Substitutions in a minibinder against YedF

The target was the bacterial sulfurtransferase-like selenium metabolism protein YedF.

Target sequence: MKQNVFLVVSTDAMGKEEEIGKIVIKNFFETIKATKGIPHTIFFLNAGVKLTTVNKEMISILKEIESMGAEIYSCGTCLEYYNLESKLMVGHRGASTQVVEAFDEFKKVIWV

Starting binder: SYEAIMRARGYSERAIAYAMEFARRAGSPEEILRLAREEMDRVRAILARLPDSDDEERRRQWNKLMALLSVEEGILYVIKAAQ

Folding the sequences together gives this model.
Amino acid sequence: MKQNVFLVVSTDAMGKEEEIGKIVIKNFFETIKATKGIPHTIFFLNAGVKLTTVNKEMISILKEIESMGAEIYSCGTCLEYYNLESKLMVGHRGASTQVVEAFDEFKKVIWV
Amino acid sequence: SYEAIMRARGYSERAIAYAMEFARRAGSPEEILRLAREEMDRVRAILARLPDSDDEERRRQWNKLMALLSVEEGILYVIKAAQ
């Protein structure tokens, strides 16, 4: 059986409204934690890398999810773009190659 | 050192450990890269033939592949920085 879920997070706010969108993405990860429906991997790219570097509330939530067994990665190119490479507070540097490799290994590759 | 460079760039300790293991056997970063790519091919072959019911071994092999991709990227950075 292929691996469970590879979750790609391309935003730090869900939807067009930034303020409510940041609440929604926080609640999304809180629900993942509460239901223990932990993806095998959570891969952050684009503006999503702000969640692993500068968003203190999200860093705390993601550290708990990591301790529950998730492999957390942030796109290195994206970290460099935002000047956040030295600011990674949860998970590790990754590359988009990991996302492409996941297409054949995971039952679900989910993009948010 | 490879360890210091890779840690500063944010790579996992798993990836750093693989890079250092290869470095003990290699005389150049190009040799490290070759060894890492050979091991990635070996891991891909294992994943292709593992039974679907062997979730623990599949997870271990997949995580190894992800660490080896990090070794490849980190060592390529070292090679390019030396040019």
């Amino acid at each position: 059986m292929k691996q469970n879920v590879f979750l790609v997070v391309s935003t730090d706010a869900m939807g067009k409204e930034e303020e409510i969108g940041k609440i929604v993405i926080k609640n999304f990860f809180e629900t993942i934690k509460a239901t223990k429906g932990i993806p095998h991997t959570i891969f952050f790219l684009n503006a999503g890398v702000k969640l692993t570097t500068v968003n203190k509330e999200m860093i705390s939530i993601l550290k708990e999810i990591e301790s529950m067994g998730a492999e957390i990665y942030s796109c290195g190119t994206c970290l460099e773009y935002y000047n956040l490479e030295s600011k990674l507070m949860v998970g590790h540097r990754g590359a988009s190659t990991q996302v492409v490799e996941a297409f054949d290994e995971f039952k679900k590759v989910i993009w948010v | 050192s490879y360890e210091a460079i890779m840690r500063a760039r944010g790579y996992s300790e798993r990836a750093i450990a693989y890079a250092m293991e290869f470095a003990r056997r290699a005389g150049s970063p190009e040799e490290i890269l070759r060894l890492a790519r050979e091991e990635m091919d070996r891991v891909r072959a294992i994943l292709a033939r593992l039974p679907d019911s062997d979730d623990e071994e599949r997870r271990r092999q997949w995580n190894k592949l992800m660490a080896l991709l990090s070794v490849e990227e980190g060592i390529l950075y070292v090679i390019k920085a030396a040019q």

All structures and outcomes here were computed, and none was measured in an assay.

Round 1 tried S53M at a binder loop serine with no steady target contact. The predicted effect on binding, judged against the starting design, was a large reduction. No reliable binding mode emerged, which the contacts did not explain. The starting sequence remained the working design.

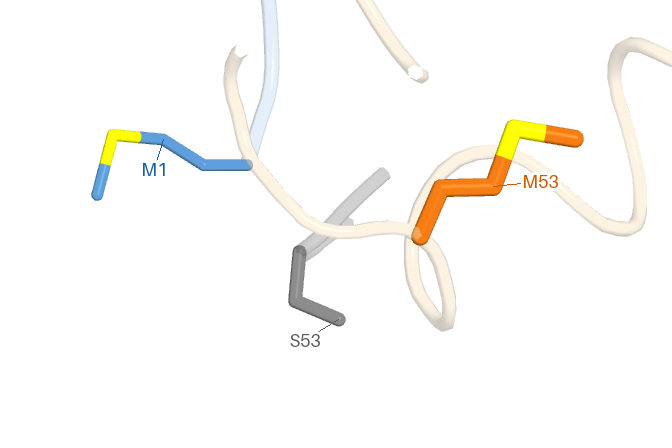
S53M overlaid on the earlier pose near target Met1, with the old side chain gray, the new one orange and target residues blue. Each close-up shows one of several predicted models, with close polar atoms joined by dashes; a bond that most other predictions lack is treated as absent in the text.

Round 2 tried Y11D in the binder's first loop, where tyrosine lay against target Arg93 and hydrogen-bonded to it. The substitution appeared highly detrimental to predicted binding and was dropped. The variant's placement was uncertain. Aspartate could complement arginine's charge, but probably could not replace the ring's broad packing surface.

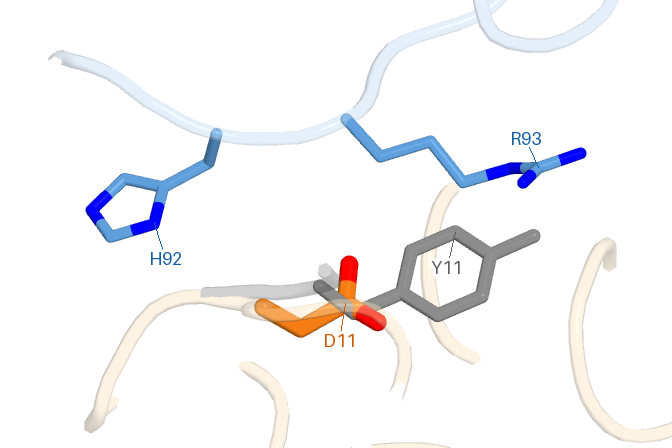
Y11D overlaid on the earlier pose, with target His92 and Arg93.

Round 3 tried E73F in binder helix 4, replacing a glutamate that formed a salt bridge with target Arg93. Here the substitution sharply lowered predicted binding and was discarded. No dependable complex was modelled. A bulky, uncharged ring probably suited this positively charged spot poorly.

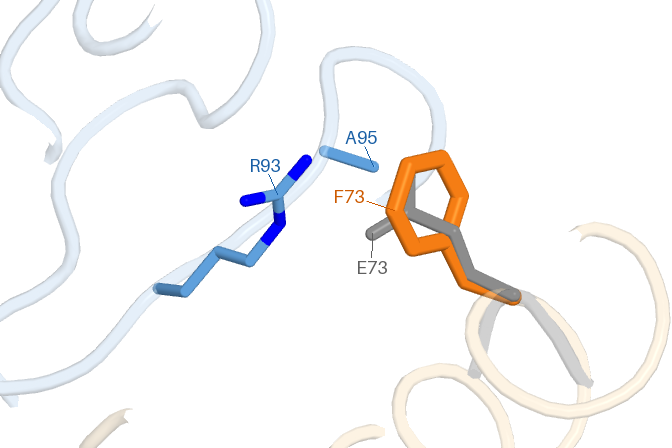
E73F overlaid on the earlier pose, with target Arg93 and Ala95.

Round 4 tried R58K/L69S in helix 4. Binder Arg58 had a salt bridge with target Glu105, and Leu69 rested on target Thr97 and Gln98. The computed verdict was a probable loss in affinity, so neither was kept. Lys58 only grazed Glu105, Ser69 hydrogen-bonded to Gln98, and binder Leu47 came to rest on Glu105. The lost charge pair or the lost leucine packing could have been responsible.

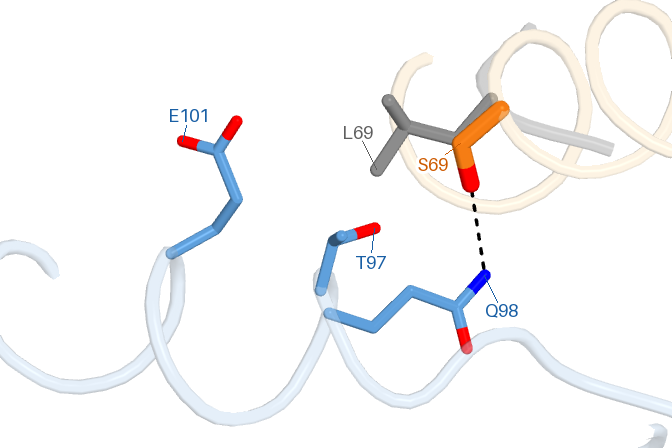
L69S with target Thr97, Gln98 and Glu101.

Round 5 tried R9K/S12A. Binder Arg9, in helix 1, paired with target Glu80 and lay against target Arg93 despite their like charges, while loop residue Ser12 touched target His92. The variant gave a large predicted affinity loss and was set aside, with no trustworthy pose. Lysine may have lacked arginine's reach and flat packing face, though the missing serine hydroxyl could also have mattered.

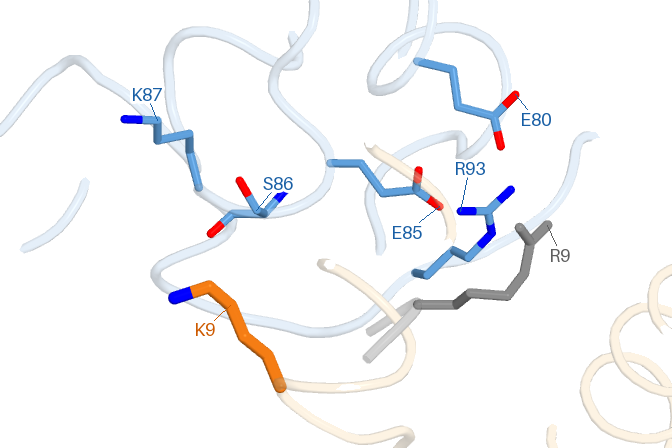
R9K overlaid on the earlier pose, with target Glu80, Glu85 and Arg93.

Round 6 tried R58Y/R59H in helix 4. Binder Arg58 paired with target Glu105, while Arg59 leaned on target His40 and hydrogen-bonded to the backbone of target Gly69. The predicted effect on binding was a reduction, and the working design stood. Tyr58 hydrogen-bonded to Glu105 and its backbone, and His59 kept only the His40 contact. Binder Trp62 gained packing on target Phe6, as did Leu65 and Met66 on target Glu101. These additions apparently did not offset the loss of one or both arginines.

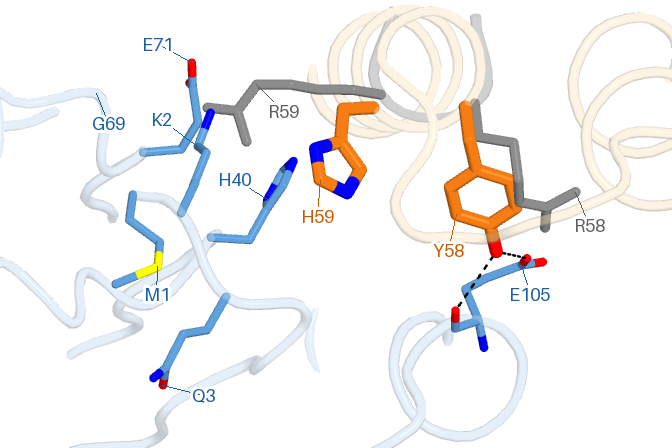
R58Y/R59H with target His40, Gly69 and Glu105.

Round 7 tried R9E/R44L. Binder Arg9 formed a salt bridge with target Glu80, and Arg44, in helix 3, formed one with target Glu101. The pair appeared very damaging to predicted binding and was dropped. The model found no convincing complex. Glu9 might have repelled Glu80, and leucine could not pair with Glu101, but their separate effects were unknown.

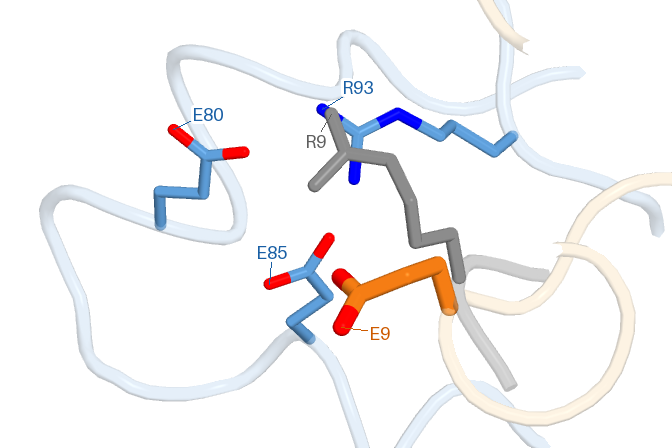
R9E overlaid on the earlier pose, with target Glu80, Glu85 and Arg93.

Round 8 tried R58M alone, at the binder arginine paired with target Glu105. Here the substitution greatly lowered predicted binding and was not retained. The binder could not be placed reliably. Methionine offered length without charge, suggesting that this design benefited from a polar partner for Glu105.

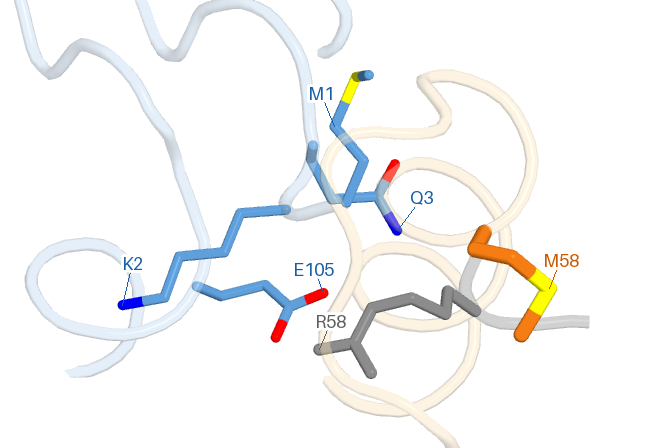
R58M overlaid on the earlier pose, with target Gln3 and Glu105.

Round 9 tried R59E, at the binder arginine touching target His40 and the Gly69 backbone. The prediction pointed to a steep loss in affinity, so arginine stayed. The pose was unresolved. Glutamate could not donate the hydrogen bond, and it may have been repelled by nearby target Glu71.

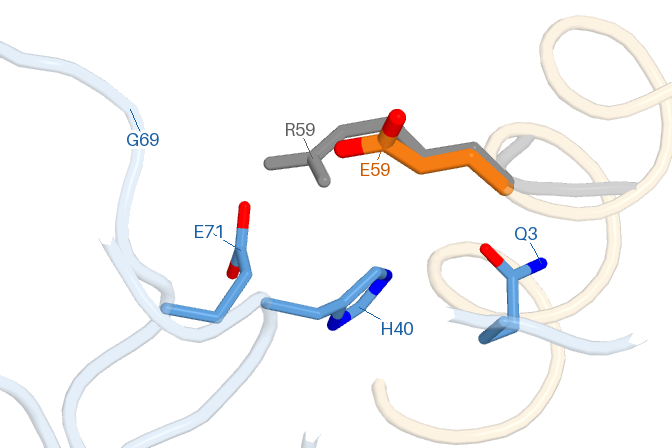
R59E overlaid on the earlier pose, with target His40, Gly69 and Glu71.

Round 10 tried L47N/R58N. Binder Leu47, in helix 3, only brushed target Glu105, the salt-bridge partner of Arg58. This variant gave a large predicted affinity loss and was discarded, with no credible binding mode. Asn58 was perhaps too short to reach Glu105, although replacing Leu47 could also have disturbed the binder's own packing.

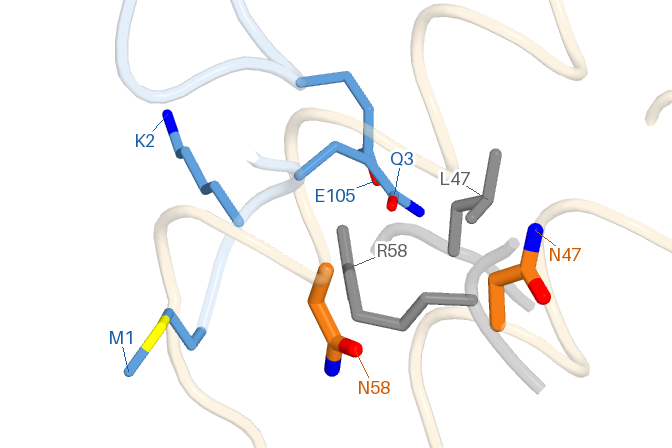
L47N/R58N overlaid on the earlier pose, with target Gln3 and Glu105.

Round 11 tried E73A, at the binder glutamate paired with target Arg93. The predicted effect on binding was a large reduction, and the working design was unchanged. No reliable pose emerged. Since small alanine fared as poorly as phenylalanine, the missing negative charge was a likelier cause than crowding.

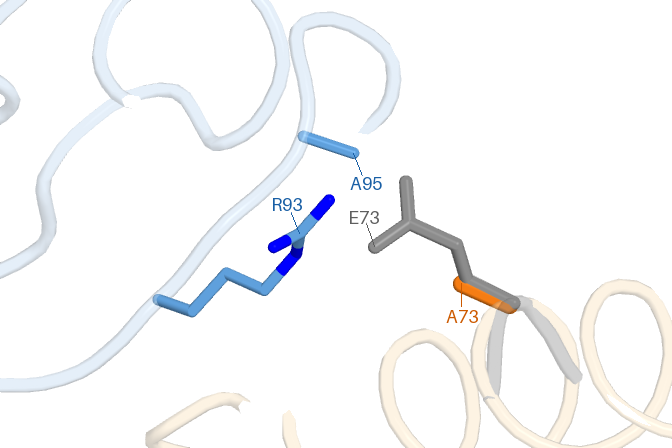
E73A overlaid on the earlier pose, with target Arg93 and Ala95.

Round 12 tried W62Q in binder helix 4, where tryptophan covered target Glu101, Ala102, Glu105 and Phe106. The substitution appeared strongly detrimental to predicted binding and was dropped. The modelled arrangement was uncertain. Polar glutamine was probably a poor cover for the hydrophobic patch around Ala102 and Phe106.

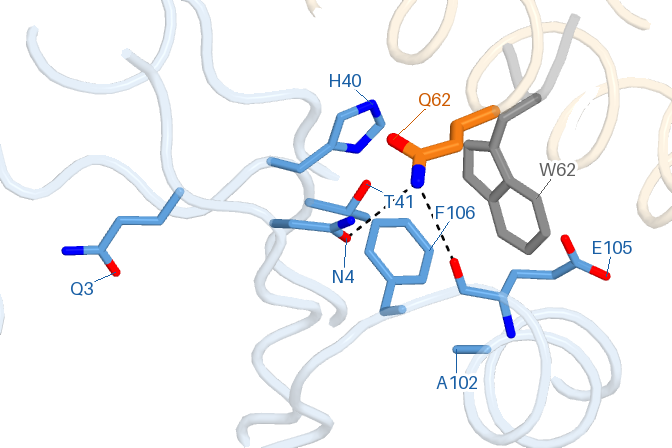
W62Q with target Ala102, Glu105 and Phe106.

Round 13 tried W62M/S70N in helix 4. Binder Trp62 occupied that same patch, and Ser70 made only glancing contact with target Arg93. Here the pair raised predicted binding and became the working design. Met62 nestled against target His40, Glu105 and Phe106, and Asn70 hydrogen-bonded to target Gln98. Elsewhere, binder Asp52 paired with target Lys107, Asn63 hydrogen-bonded to His40, and Leu65 met target Glu101. Binder Arg58 lost its Glu105 salt bridge, and Arg59 left His40. Flexible, hydrophobic methionine may have let the helix settle differently while asparagine added a polar anchor, but neither could be credited alone.

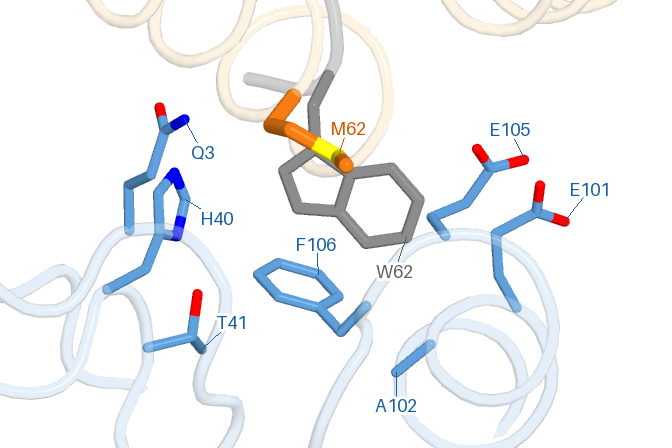
W62M with target His40, Glu105 and Phe106.

Round 14 tried E73D. In the working design, binder Glu73 paired with target Arg93 and touched target Ala95. The computed verdict was a probable gain in affinity, and the substitution was carried forward. Asp73 kept the Ala95 contact but not the salt bridge, so the contacts did not explain the gain. A shorter side chain may have fitted better while keeping negative charge near Arg93.

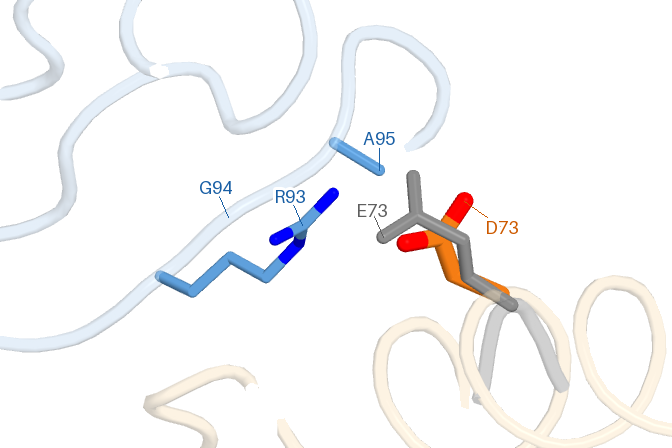
E73D with target Arg93, Gly94 and Ala95.

Round 15 tried S12D/D73F. Binder loop residue Ser12 touched target His92, and Asp73 touched target Ala95. The variant gave a large predicted affinity loss and was not kept. No dependable complex formed in the model. Phenylalanine again removed the acid at position 73, a plausible cause, though Asp12 may have contributed.

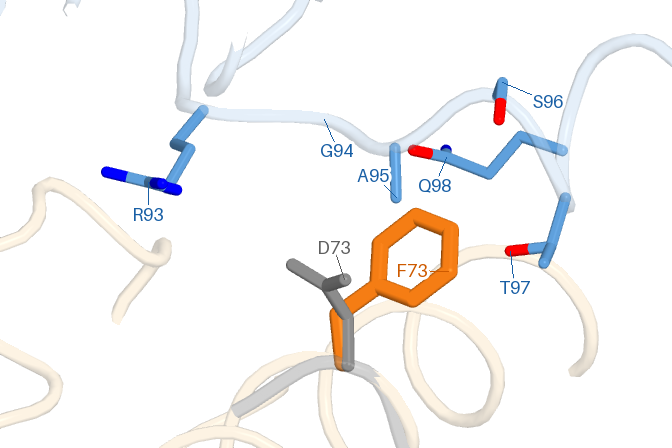
D73F overlaid on the earlier pose, with target Arg93, Ala95 and Gln98.

Round 16 tried Y11H, at the binder loop tyrosine that still lay against target Arg93. The predicted effect on binding was a reduction, so tyrosine stayed. His11 also rested on Arg93. Binder Met66 gained a backbone hydrogen bond with target Gln98 and packing on Glu101, and Asn70 bonded to the Arg93 backbone. However, binder Arg9 lost its Glu80 salt bridge and its backbone hydrogen bond with Arg93, and Met62 left target Glu105. The smaller ring probably supported the neighboring contacts less well.

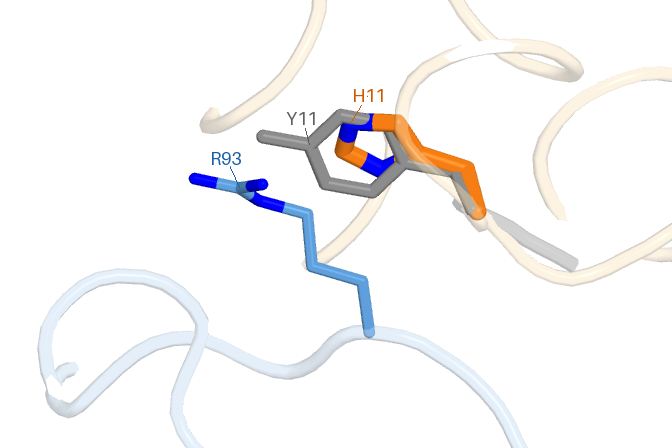
Y11H with target Arg93.

Round 17 tried Y11L/R14S. Binder Tyr11 lay on target Arg93, and Arg14, in helix 2, formed a salt bridge with target Glu71. The pair appeared highly detrimental to predicted binding and was discarded, with no reliable placement. Losing the aromatic face, the charge pair or both could have accounted for this.

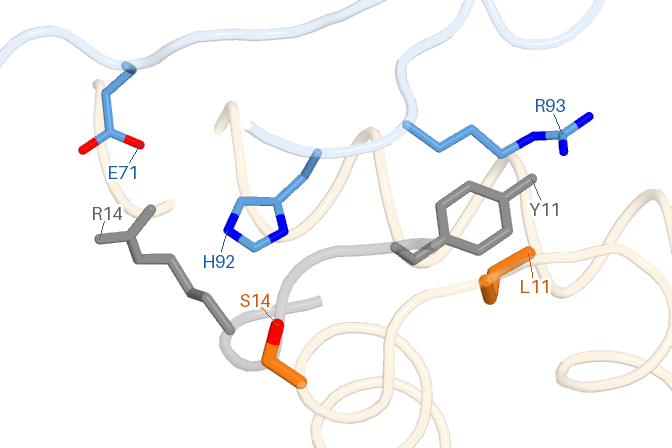
Y11L/R14S overlaid on the earlier pose, with target Glu71, His92 and Arg93.

The best design overall carried W62M/S70N/E73D. Its predicted binding was far better than that of the starting design, and its interface was modelled with confidence.

Final binder: SYEAIMRARGYSERAIAYAMEFARRAGSPEEILRLAREEMDRVRAILARLPDSDDEERRRQMNKLMALLNVEDGILYVIKAAQ

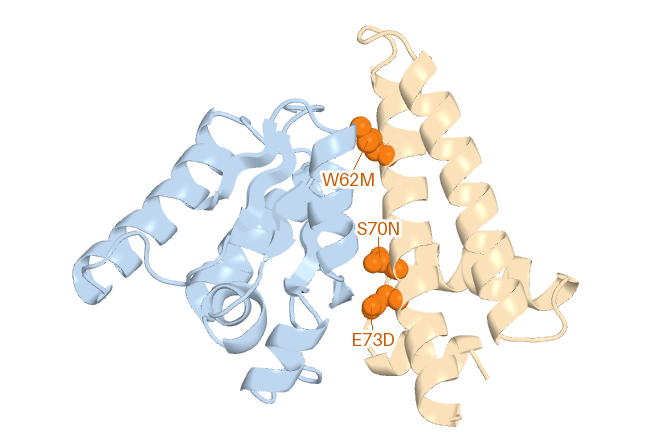
The final complex, with the target pale blue, the binder pale orange and the substituted side chains as orange spheres.

Around target Arg93, the predictions favored tyrosine at binder position 11, backbone hydrogen bonds from Arg9 and Gly10, and Ser12 against target His92. Position 73 favored an acid, preferably the short aspartate beside target Ala95.

The target's acidic residues were met by binder arginines: Arg9 at Glu80 and Glu85, Arg14 and Arg59 at Glu71, and Arg44 at Glu101. Of these, only Arg59 was tested alone. Arg58 was also best left in place, although its salt bridge did not persist.

Along helix 4, the favored design set hydrophobic Met62, Leu65, Met66 and Leu69 against target Phe6, Phe106 and the helix from Thr97 to Glu105. Polar binder residues bordered this strip, with Asn63 bonded to target His40, Asn70 to Gln98, Asp55 to Gln3 and Asp52 to Lys107.

The predictions argued against smaller side chains at binder position 11, methionine at 53 or 58, an acid at 59, polar glutamine at 62 and uncharged residues at 73.